# Shaping a nanobody against an NlpC family hydrolase

The target is a cell wall-associated NlpC family hydrolase from Nonomuraea: MTRKRPALAAVLLFCCMGSGYESVNAGERALNAALEMRGVPYSWGGGGANGPSFGIGRGATTVGFDCSGLTQYAWARAGVRIKRTARGQWRNGWPVPEGQVRPGDLVFYDSNPVSPGPEHVGIAVDGERIVHASSTGGFVTFAPLVRRGYMGAVRPAETAPTTSEAATG

The starting nanobody, numbered sequentially along its chain: QVQLQESGGGLVQAGGSLRLSCAASGYSVSNLIVGWYRQAPGKEREFVAAIFGRGITAYADSVKGRFTISRDNAKNTVYLQMNSLKPEDTAVYYCAAVNRLEENPRPYWGQGTQVTVSS

Computed backbone of the complex, before any changes:
């Protein structure tokens, strides 16, 4: 019989509430940062954690974001580092079922049927829309969340597990 | 519709300074992404500087450390302070804006202002 529940439970409840609030706020902060970038041009290979930038190739003359540069910027404003590429972001987030998407979740699409994808990523506004850096010639704008090529969603933040490769300490 | 009026161009000696202004009307400049572009005769238009949401700025490498973009919400105006001017800076300078609140964003352009830097 153990009698140590009260103090540990109180500490756990406080930590869980704090962590829960921070995770919800992190996704909302990421979304808000992305929404502030609406109208920024799409730039192939452009942008990242520090804001819009020149891209590469066809993006070399445009200051803006590509799809995963925008998402990296957005989550950096929320204090969370995510990978630079859509594939890296897909592999390093906690899976989110379609009906459970929340503001700030990363939503992925396979735009090339011969490649294993994902080739595109946006940030959930709600269960129906994303904000994303669309494509060359386009801008950061809204789009439907469920559309052609939908692969799924992930949540970065404190809810994402660390990789076992990083846990050698 | 966004209307943009550039001013502040002119003739200046190398090493001198100019301040370009882009006065916006129709929308608050706080809801605009505003950039400066330039085009020299026989060359393609090139990016110079932009100010984005949260006051984030970006500069072409050729102007970093010499040019500063800023926004004055009270005057509804974006400025380009150009210091240490070089003959290579000679061009028509264009202000461009994108309205963040438009459903289908598009660029709006000013008429341009000539900057000429003499040796």
């Amino acid at each position: 019989m153990t009698r140590k529940r009260p103090a540990l439970a109180a500490v756990l409840l406080f930590c869980c509430m704090g962590s829960g609030y921070e995770s919800v706020n992190a996704g909302e902060r990421a979304l808000n940062a992305a929404l502030e970038m609406r109208g920024v041009p799409y730039s192939w290979g452009g942008g990242g954690a520090n804001g819009p930038s020149f891209g590469i190739g066809r993006g070399a003359t445009t200051v803006g974001f590509d799809c995963s540069g925008l998402t990296q910027y957005a989550w950096a404003r929320a204090g969370v580092r995510i990978k630079r590429t859509a594939r890296g972001q897909w592999r390093n987030g906690w899976p989110v079922p379609e009906g459970q998407v929340r503001p700030g979740d990363l939503v992925f699409y396979d735009s090339n049927p011969v490649s294993p994808g994902p080739e595109h990523v946006g940030i959930a506004v709600d269960g129906e829309r994303i904000v994303h850096a669309s494509s060359t010639g386009g801008f950061v704008t809204f789009a439907p969340l469920v559309r052609r090529g939908y692969m799924g969603a992930v949540r970065p933040a404190e809810t994402a597990p660390t990789t076992s490769e990083a846990a050698t300490g | 519709q966004v209307q943009l009026q550039e001013s502040g161009g002119g003739l200046v000696q190398a090493g001198g300074s100019l301040r370009l202004s882009c006065a916006a009307s129709g929308y608050s400049v706080s809801n605009l992404i505003v950039g400066w572009y330039r085009q020299a005769p026989g060359k393609e238009r090139e990016f110079v500087a932009a100010i984005f949401g949260r006051g984030i700025t970006a500069y072409a490498d050729s102007v970093k450390g010499r040019f500063t973009i800023s926004r004055d919400n009270a005057k509804n105006t974006v400025y380009l302070q150009m210091n240490s001017l070089k003959p290579e800076d000679t061009a028509v300078y264009y202000c461009a804006a994108v309205n963040r609140l438009e459903e289908n964003p598009r660029p709006y352009w000013g008429q341009g202002t000539q900057v000429t830097v003499s040796s």

Every structure and effect described here comes from a computer prediction of the interface, with nothing measured in the laboratory.

## Around target V63 and F139

What happens with A to W at position 58, in the binder's CDR2, where alanine only grazes target V63? The mutation is predicted to be very damaging, and the starting design remains the template, the best design so far on which each step builds. No reliable binding arrangement emerges, possibly because tryptophan needs more room than this site offers.

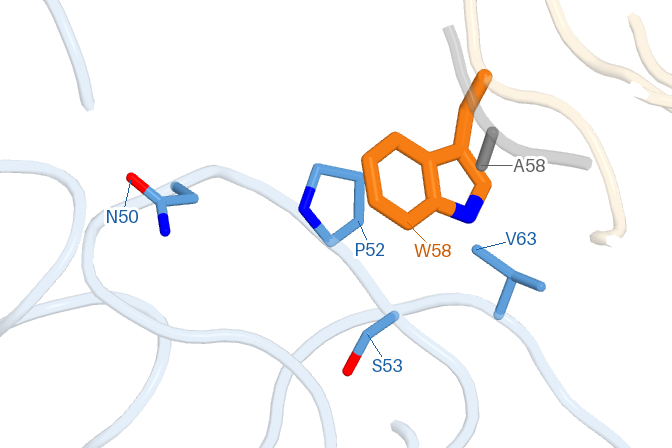
A to W at position 58, with the old side chain gray, the new one orange and target N50, P52, S53 and V63 blue. The close-ups each come from a single predicted structure, whose polar contacts are dashed; the text goes by what most predictions agree on, which may be fewer bonds.

In CDR3, binder P105 rests against target F139, so how does P to E at position 105 fare? This step is predicted to be severely damaging. The complex is too uncertain to read contacts from, but a flexible, charged side chain is plausibly a poor substitute for a rigid, nonpolar ring beside phenylalanine.

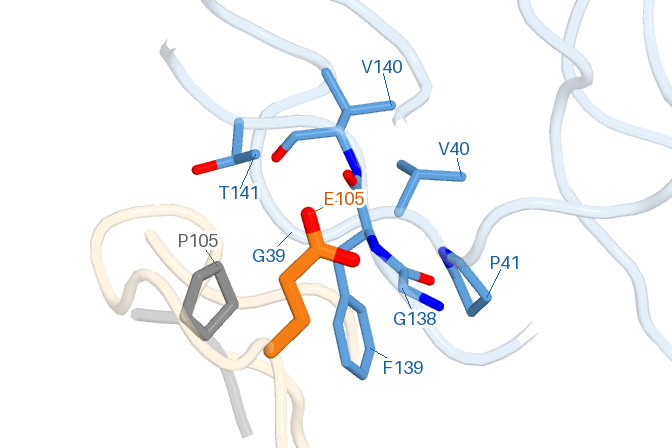
P to E at position 105, laid onto the template's pose near target G39, F139 and T141.

What about P to M at position 105, which offers target F139 a nonpolar chain in place of that ring? It too is predicted to be highly damaging, and the binder finds no dependable placement. Being hydrophobic is apparently not enough, and proline's compactness or its restraint on the loop may matter.

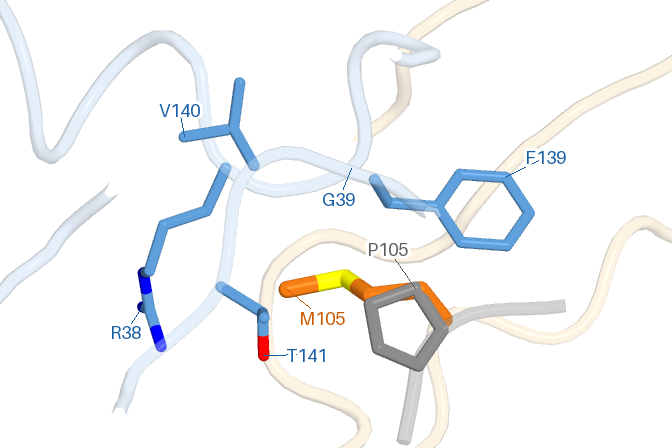
P to M at position 105, with target R38, G39, F139 and T141.

Another CDR3 proline just brushes target F139; what follows from P to R at position 107? This mutation is predicted to be strongly advantageous, and R107 enters the template. Arginine only skims target P41 and F139, but binder A58 now packs against target V63 and binder P105 against target T141, while binder I33 leaves target V40. Replacing proline may let the loop, and with it the binder, settle differently.

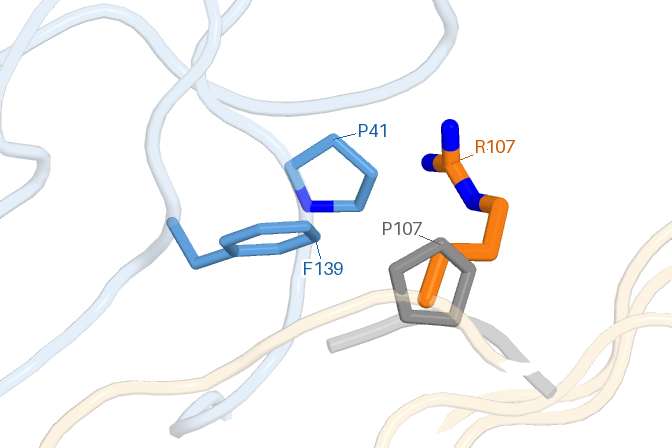
P to R at position 107, beside target P41 and F139.

## The CDR2 face and the end of CDR3

Binder F52 in CDR2 lies against target V40, P52 and V63. What does an added hydroxyl do, through F to Y at position 52? On this template it is predicted to be very damaging. Tyrosine keeps target V40 and P52, but both it and binder A58 lose target V63, although binder I33 regains target V40. The loosened packing around V63 is a plausible cause.

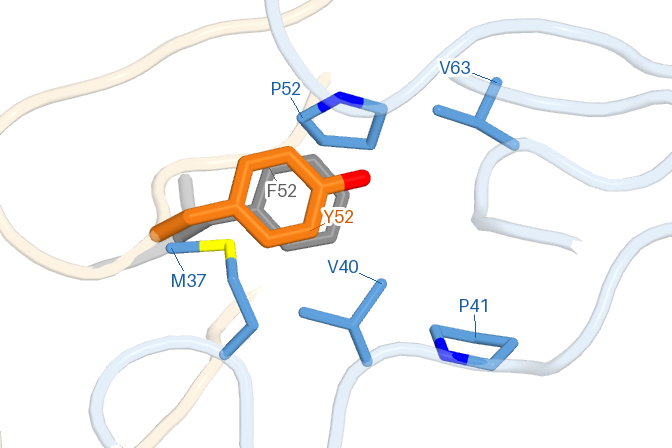
F to Y at position 52, among target M37, V40, P52 and V63.

Binder A58 sits against target V63, and binder R107 lightly meets target P41 and F139. How does A to I at position 58 combine with R to P at position 107? The pair is predicted to be severely damaging and yields no trustworthy complex. Undoing the earlier gain at 107 could account for this, so isoleucine cannot be judged separately.

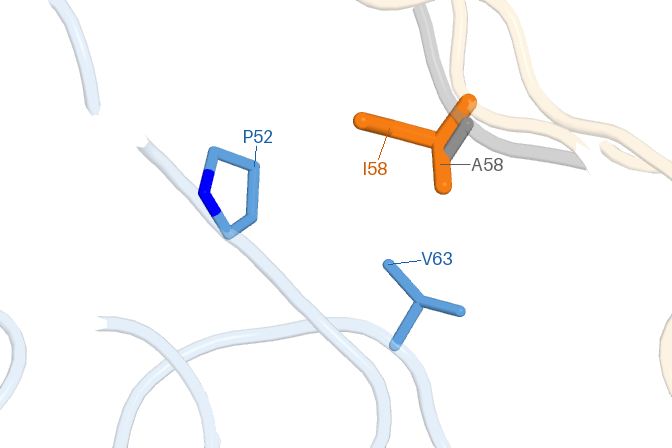
A to I at position 58, near target P52 and V63.

What comes of R to A at position 106, a CDR3 residue with only a glancing contact to target F139? The step is predicted to be highly damaging. Alanine grazes F139 just as arginine does, so the contacts do not explain the loss. Arginine might support the loop's shape or contribute through its charge.

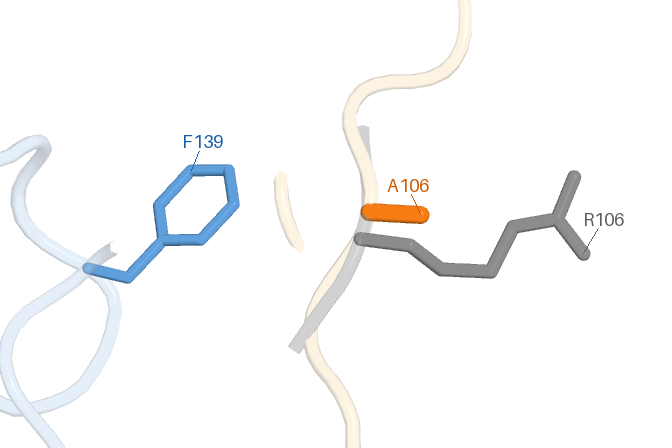
R to A at position 106, beside target F139.

Back in CDR2, a glycine hardly reaches target E36 and M37. How does G to I at position 53 turn out? It is predicted to be tolerated, with essentially no change, and the template keeps glycine. Isoleucine leans on target E36, and binder R100 picks up a backbone hydrogen bond to target R38. There seems to be room here, though filling it brings no clear benefit.

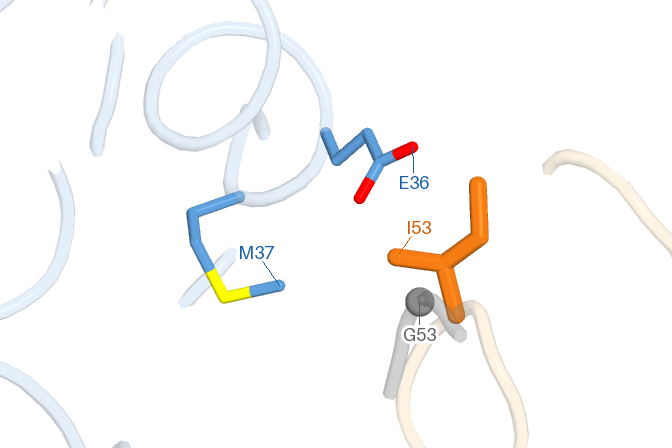
G to I at position 53, with target E36 and M37.

## The target's G39 loop and the helix bearing Y73

Binder A58 touches target V63, while binder V98 in CDR3 meets target G39 and F139. What results from A to V at position 58 together with V to T at position 98? The combination is predicted to be advantageous, and both mutations join the template. V58 stays against target V63, and T98 keeps its neighbors while adding a hydrogen bond to the backbone of target G39. Binder I33 also gains target V40, and binder P105 gains target G39. Valine may fill its site better, and threonine offers a hydroxyl in a valine-like shape, but neither can take the credit alone.

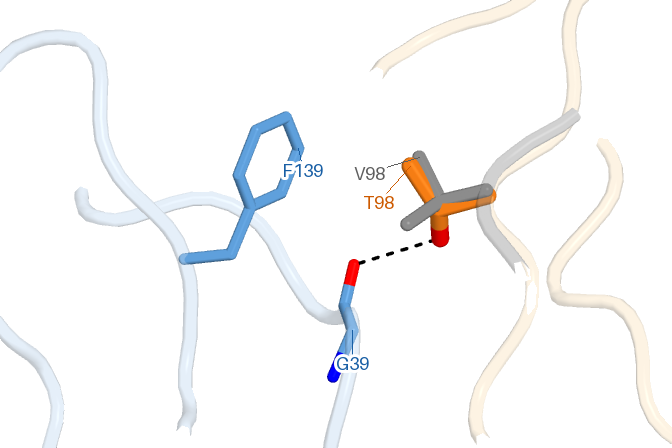
V to T at position 98, next to target G39 and F139.

Binder R54 in CDR2 lies along target A33 and E36 and forms a salt bridge with the latter, while binder V58 contacts target V63. What happens with R to V at position 54 plus V to W at position 58? Together they are predicted to be very damaging. No convincing complex forms. Valine cannot make the salt bridge, and tryptophan at 58 has already fared badly alone, so either could be responsible.

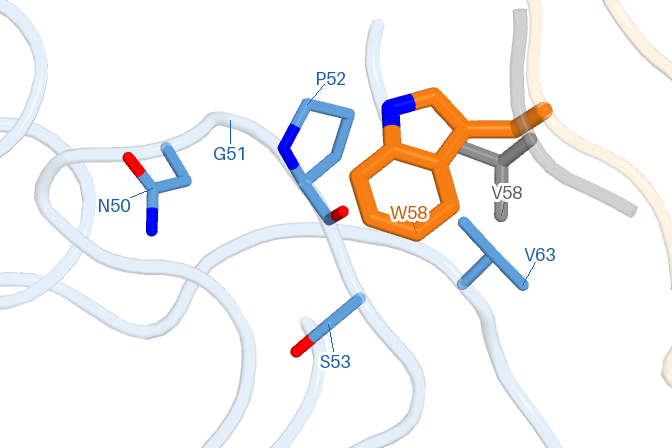
V to W at position 58, near target N50, P52 and V63.

Binder I56 in CDR2 presses on target Y73, and binder R107 skims target P41 and F139. How do I to L at position 56 and R to I at position 107 fare? This step is predicted to be severely damaging, leaving the binder's placement unresolved. Leucine's different branching may fit Y73 poorly, or losing arginine may be the cost; the two effects cannot be separated.

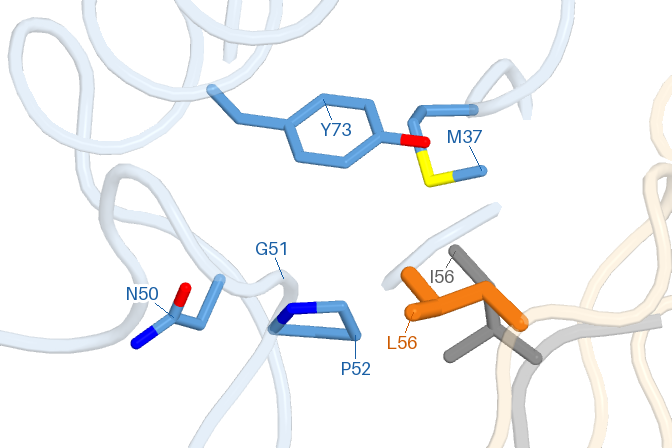
I to L at position 56, with target M37, P52 and Y73.

## Beside target F139 and V40

Given that binder R106 brushes the ring of target F139, what does R to F at position 106 do? It is predicted to be highly damaging, and no reliable structure is available to show the rings meeting. With both a small and a large nonpolar replacement disfavored, arginine's charge or hydrogen bonding may matter in ways its target contacts do not reveal.

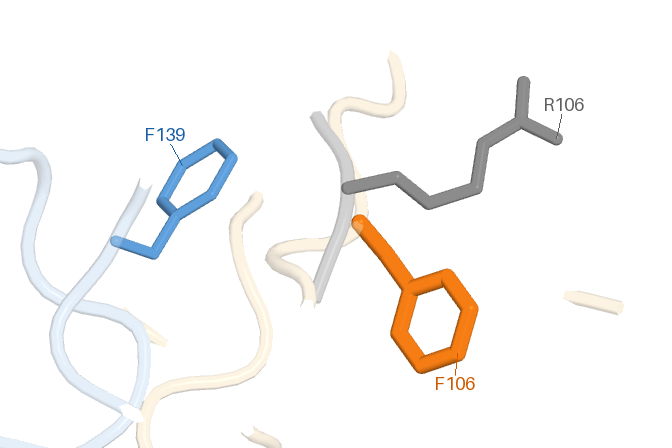
R to F at position 106, laid onto the template's pose beside target F139.

Binder F52 still touches target V40, P52 and V63. What does F to Y at position 52 do with V58 and T98 in the binder? This time it is predicted to be advantageous, and the template takes Y52. Tyrosine keeps target V40 and P52 and trades V63 for M37, while binder R54 loses its packing against target E36 but retains the salt bridge. Perhaps V58 now covers target V63 well enough to free the ring. The same mutation can have opposite effects in different surroundings.

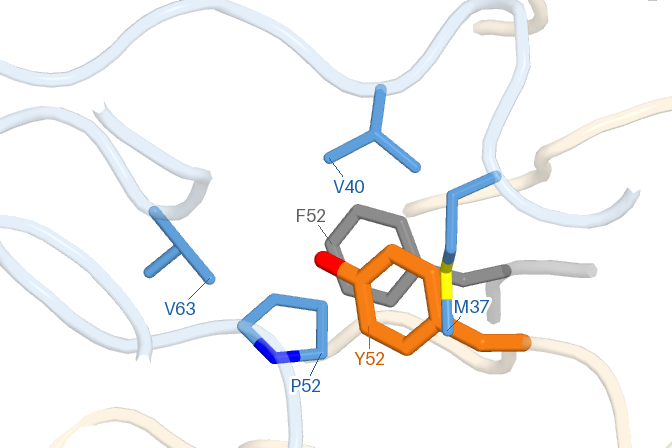
F to Y at position 52, surrounded by target M37, V40, P52 and V63.

Binder P105 now lies across target G39, F139 and T141, so what follows from P to V at position 105? Valine is predicted to be tolerated, making little difference, and proline stays. Of those contacts only F139 survives, and binder E103 loses a backbone hydrogen bond to target T141. Compact valine may mimic proline better than glutamate or methionine does, although those steps use an earlier template.

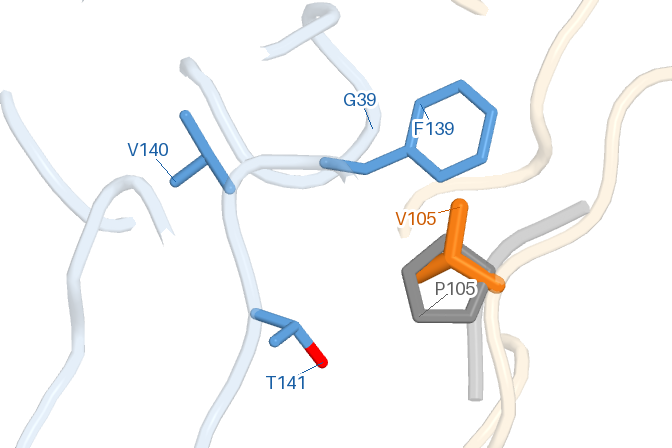
P to V at position 105, with target G39, F139, V140 and T141.

In CDR3, binder E102 has no lasting target contact, and binder R107 only grazes target P41 and F139. What about E to D at position 102 with R to F at position 107? The pair is predicted to be damaging. Phenylalanine packs more fully against P41 and F139, yet binder R54 loses target A33. The added packing may fail to repay the loss of arginine, or the shorter acid may disturb the loop.

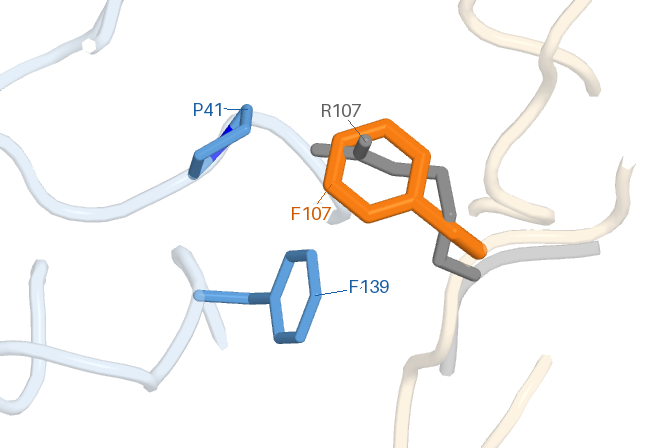
R to F at position 107, near target P41 and F139.

## Target Y73 and the stretch from E36 to G39

With binder I56 resting on target Y73, how does I to Y at position 56 play out? The mutation is predicted to be very damaging. The binder has no well-defined position, and a likely reading is that the longer, rigid ring does not fit where isoleucine does.

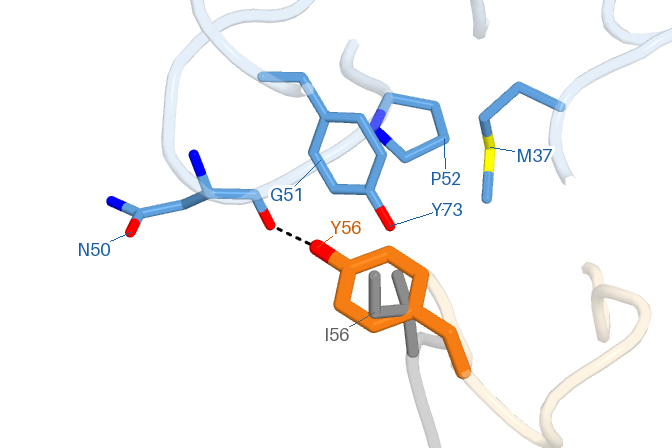
I to Y at position 56, among target M37, N50, P52 and Y73.

Binder R54 touches target A33 and pairs with the charge of target E36. Binder R100, in CDR3, lies against target E36 and R38, with a backbone hydrogen bond to R38. What happens with R to G at position 54 and R to A at position 100? Removing both side chains is predicted to be highly damaging. G54 scarcely reaches E36, A100 keeps its packing and backbone bond with R38 but loses E36, and binder T98 loses its bond to target G39. Stripping positive charge from around E36 is a likely cause, though neither mutation is tested alone.

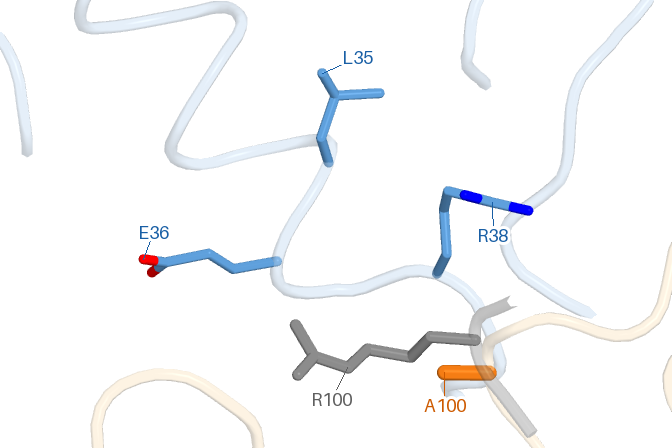
R to A at position 100, with target L35, E36 and R38.

What does P to Y at position 105 bring, where proline contacts target G39, F139 and T141? This step is predicted to be damaging. Tyrosine keeps those partners and adds target R38, while binder V58 gains target P52 and binder R54 shifts its packing from target A33 to E36. However, binder T98 loses its bond to target G39 and its contact with F139, and binder R100 comes near the like charge of target R38. The bulky ring seems to gain contact at its neighbors' expense.

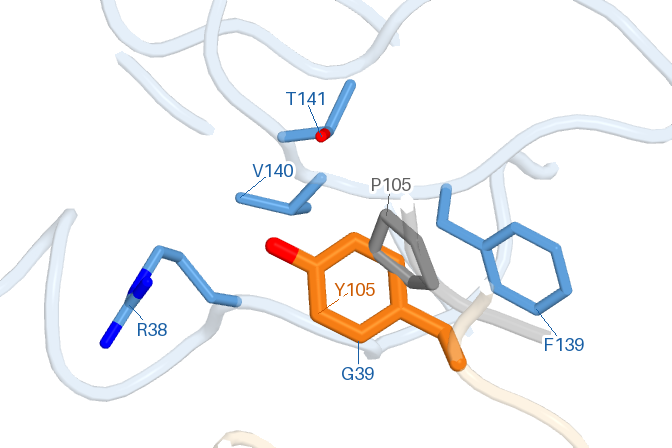
P to Y at position 105, beside target R38, G39, F139 and T141.

## The whole interface

The best design carries F to Y at position 52, A to V at position 58, V to T at position 98 and P to R at position 107. Together these are predicted to be strongly advantageous over the start, with a confidently modelled interface.

Its sequence is: QVQLQESGGGLVQAGGSLRLSCAASGYSVSNLIVGWYRQAPGKEREFVAAIYGRGITVYADSVKGRFTISRDNAKNTVYLQMNSLKPEDTAVYYCAATNRLEENPRRYWGQGTQVTVSS

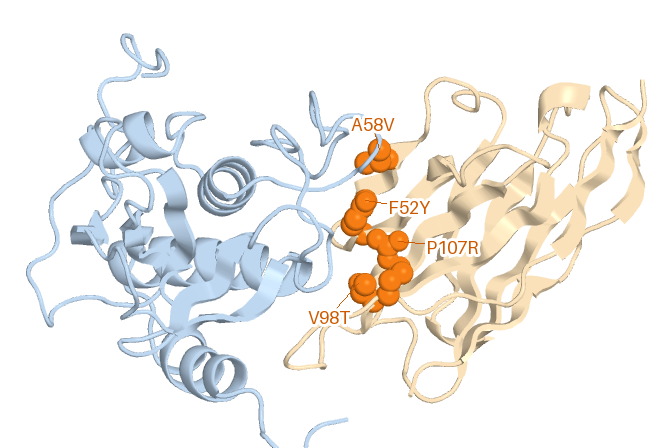
The final complex, with the target pale blue, the binder pale orange and side chains that differ from the start as orange spheres.

The predictions favor a closely fitted, largely hydrophobic face. Binder I33 meets target V40, framework F47 meets target F54 and V63, binder I56 meets target Y73, and a small residue such as valine at 58 meets target V63. An aromatic ring at binder position 52 covers target V40 and P52, with tyrosine preferred only in the design carrying V58 and T98.

Around this face, they favor binder R54 and R100 beside target E36, threonine at 98 bonding to the backbone of target G39, and backbone hydrogen bonds from binder R100 and E103 to target R38 and T141. Against target F139, binder position 105 suits compact proline or valine, and arginine is preferred at 106 and 107 despite little direct contact.

They argue against bulky aromatics at binder positions 56 and 58, long or large side chains at 105, proline at 107, nonpolar replacements at 106, and removing the arginines around target E36 together.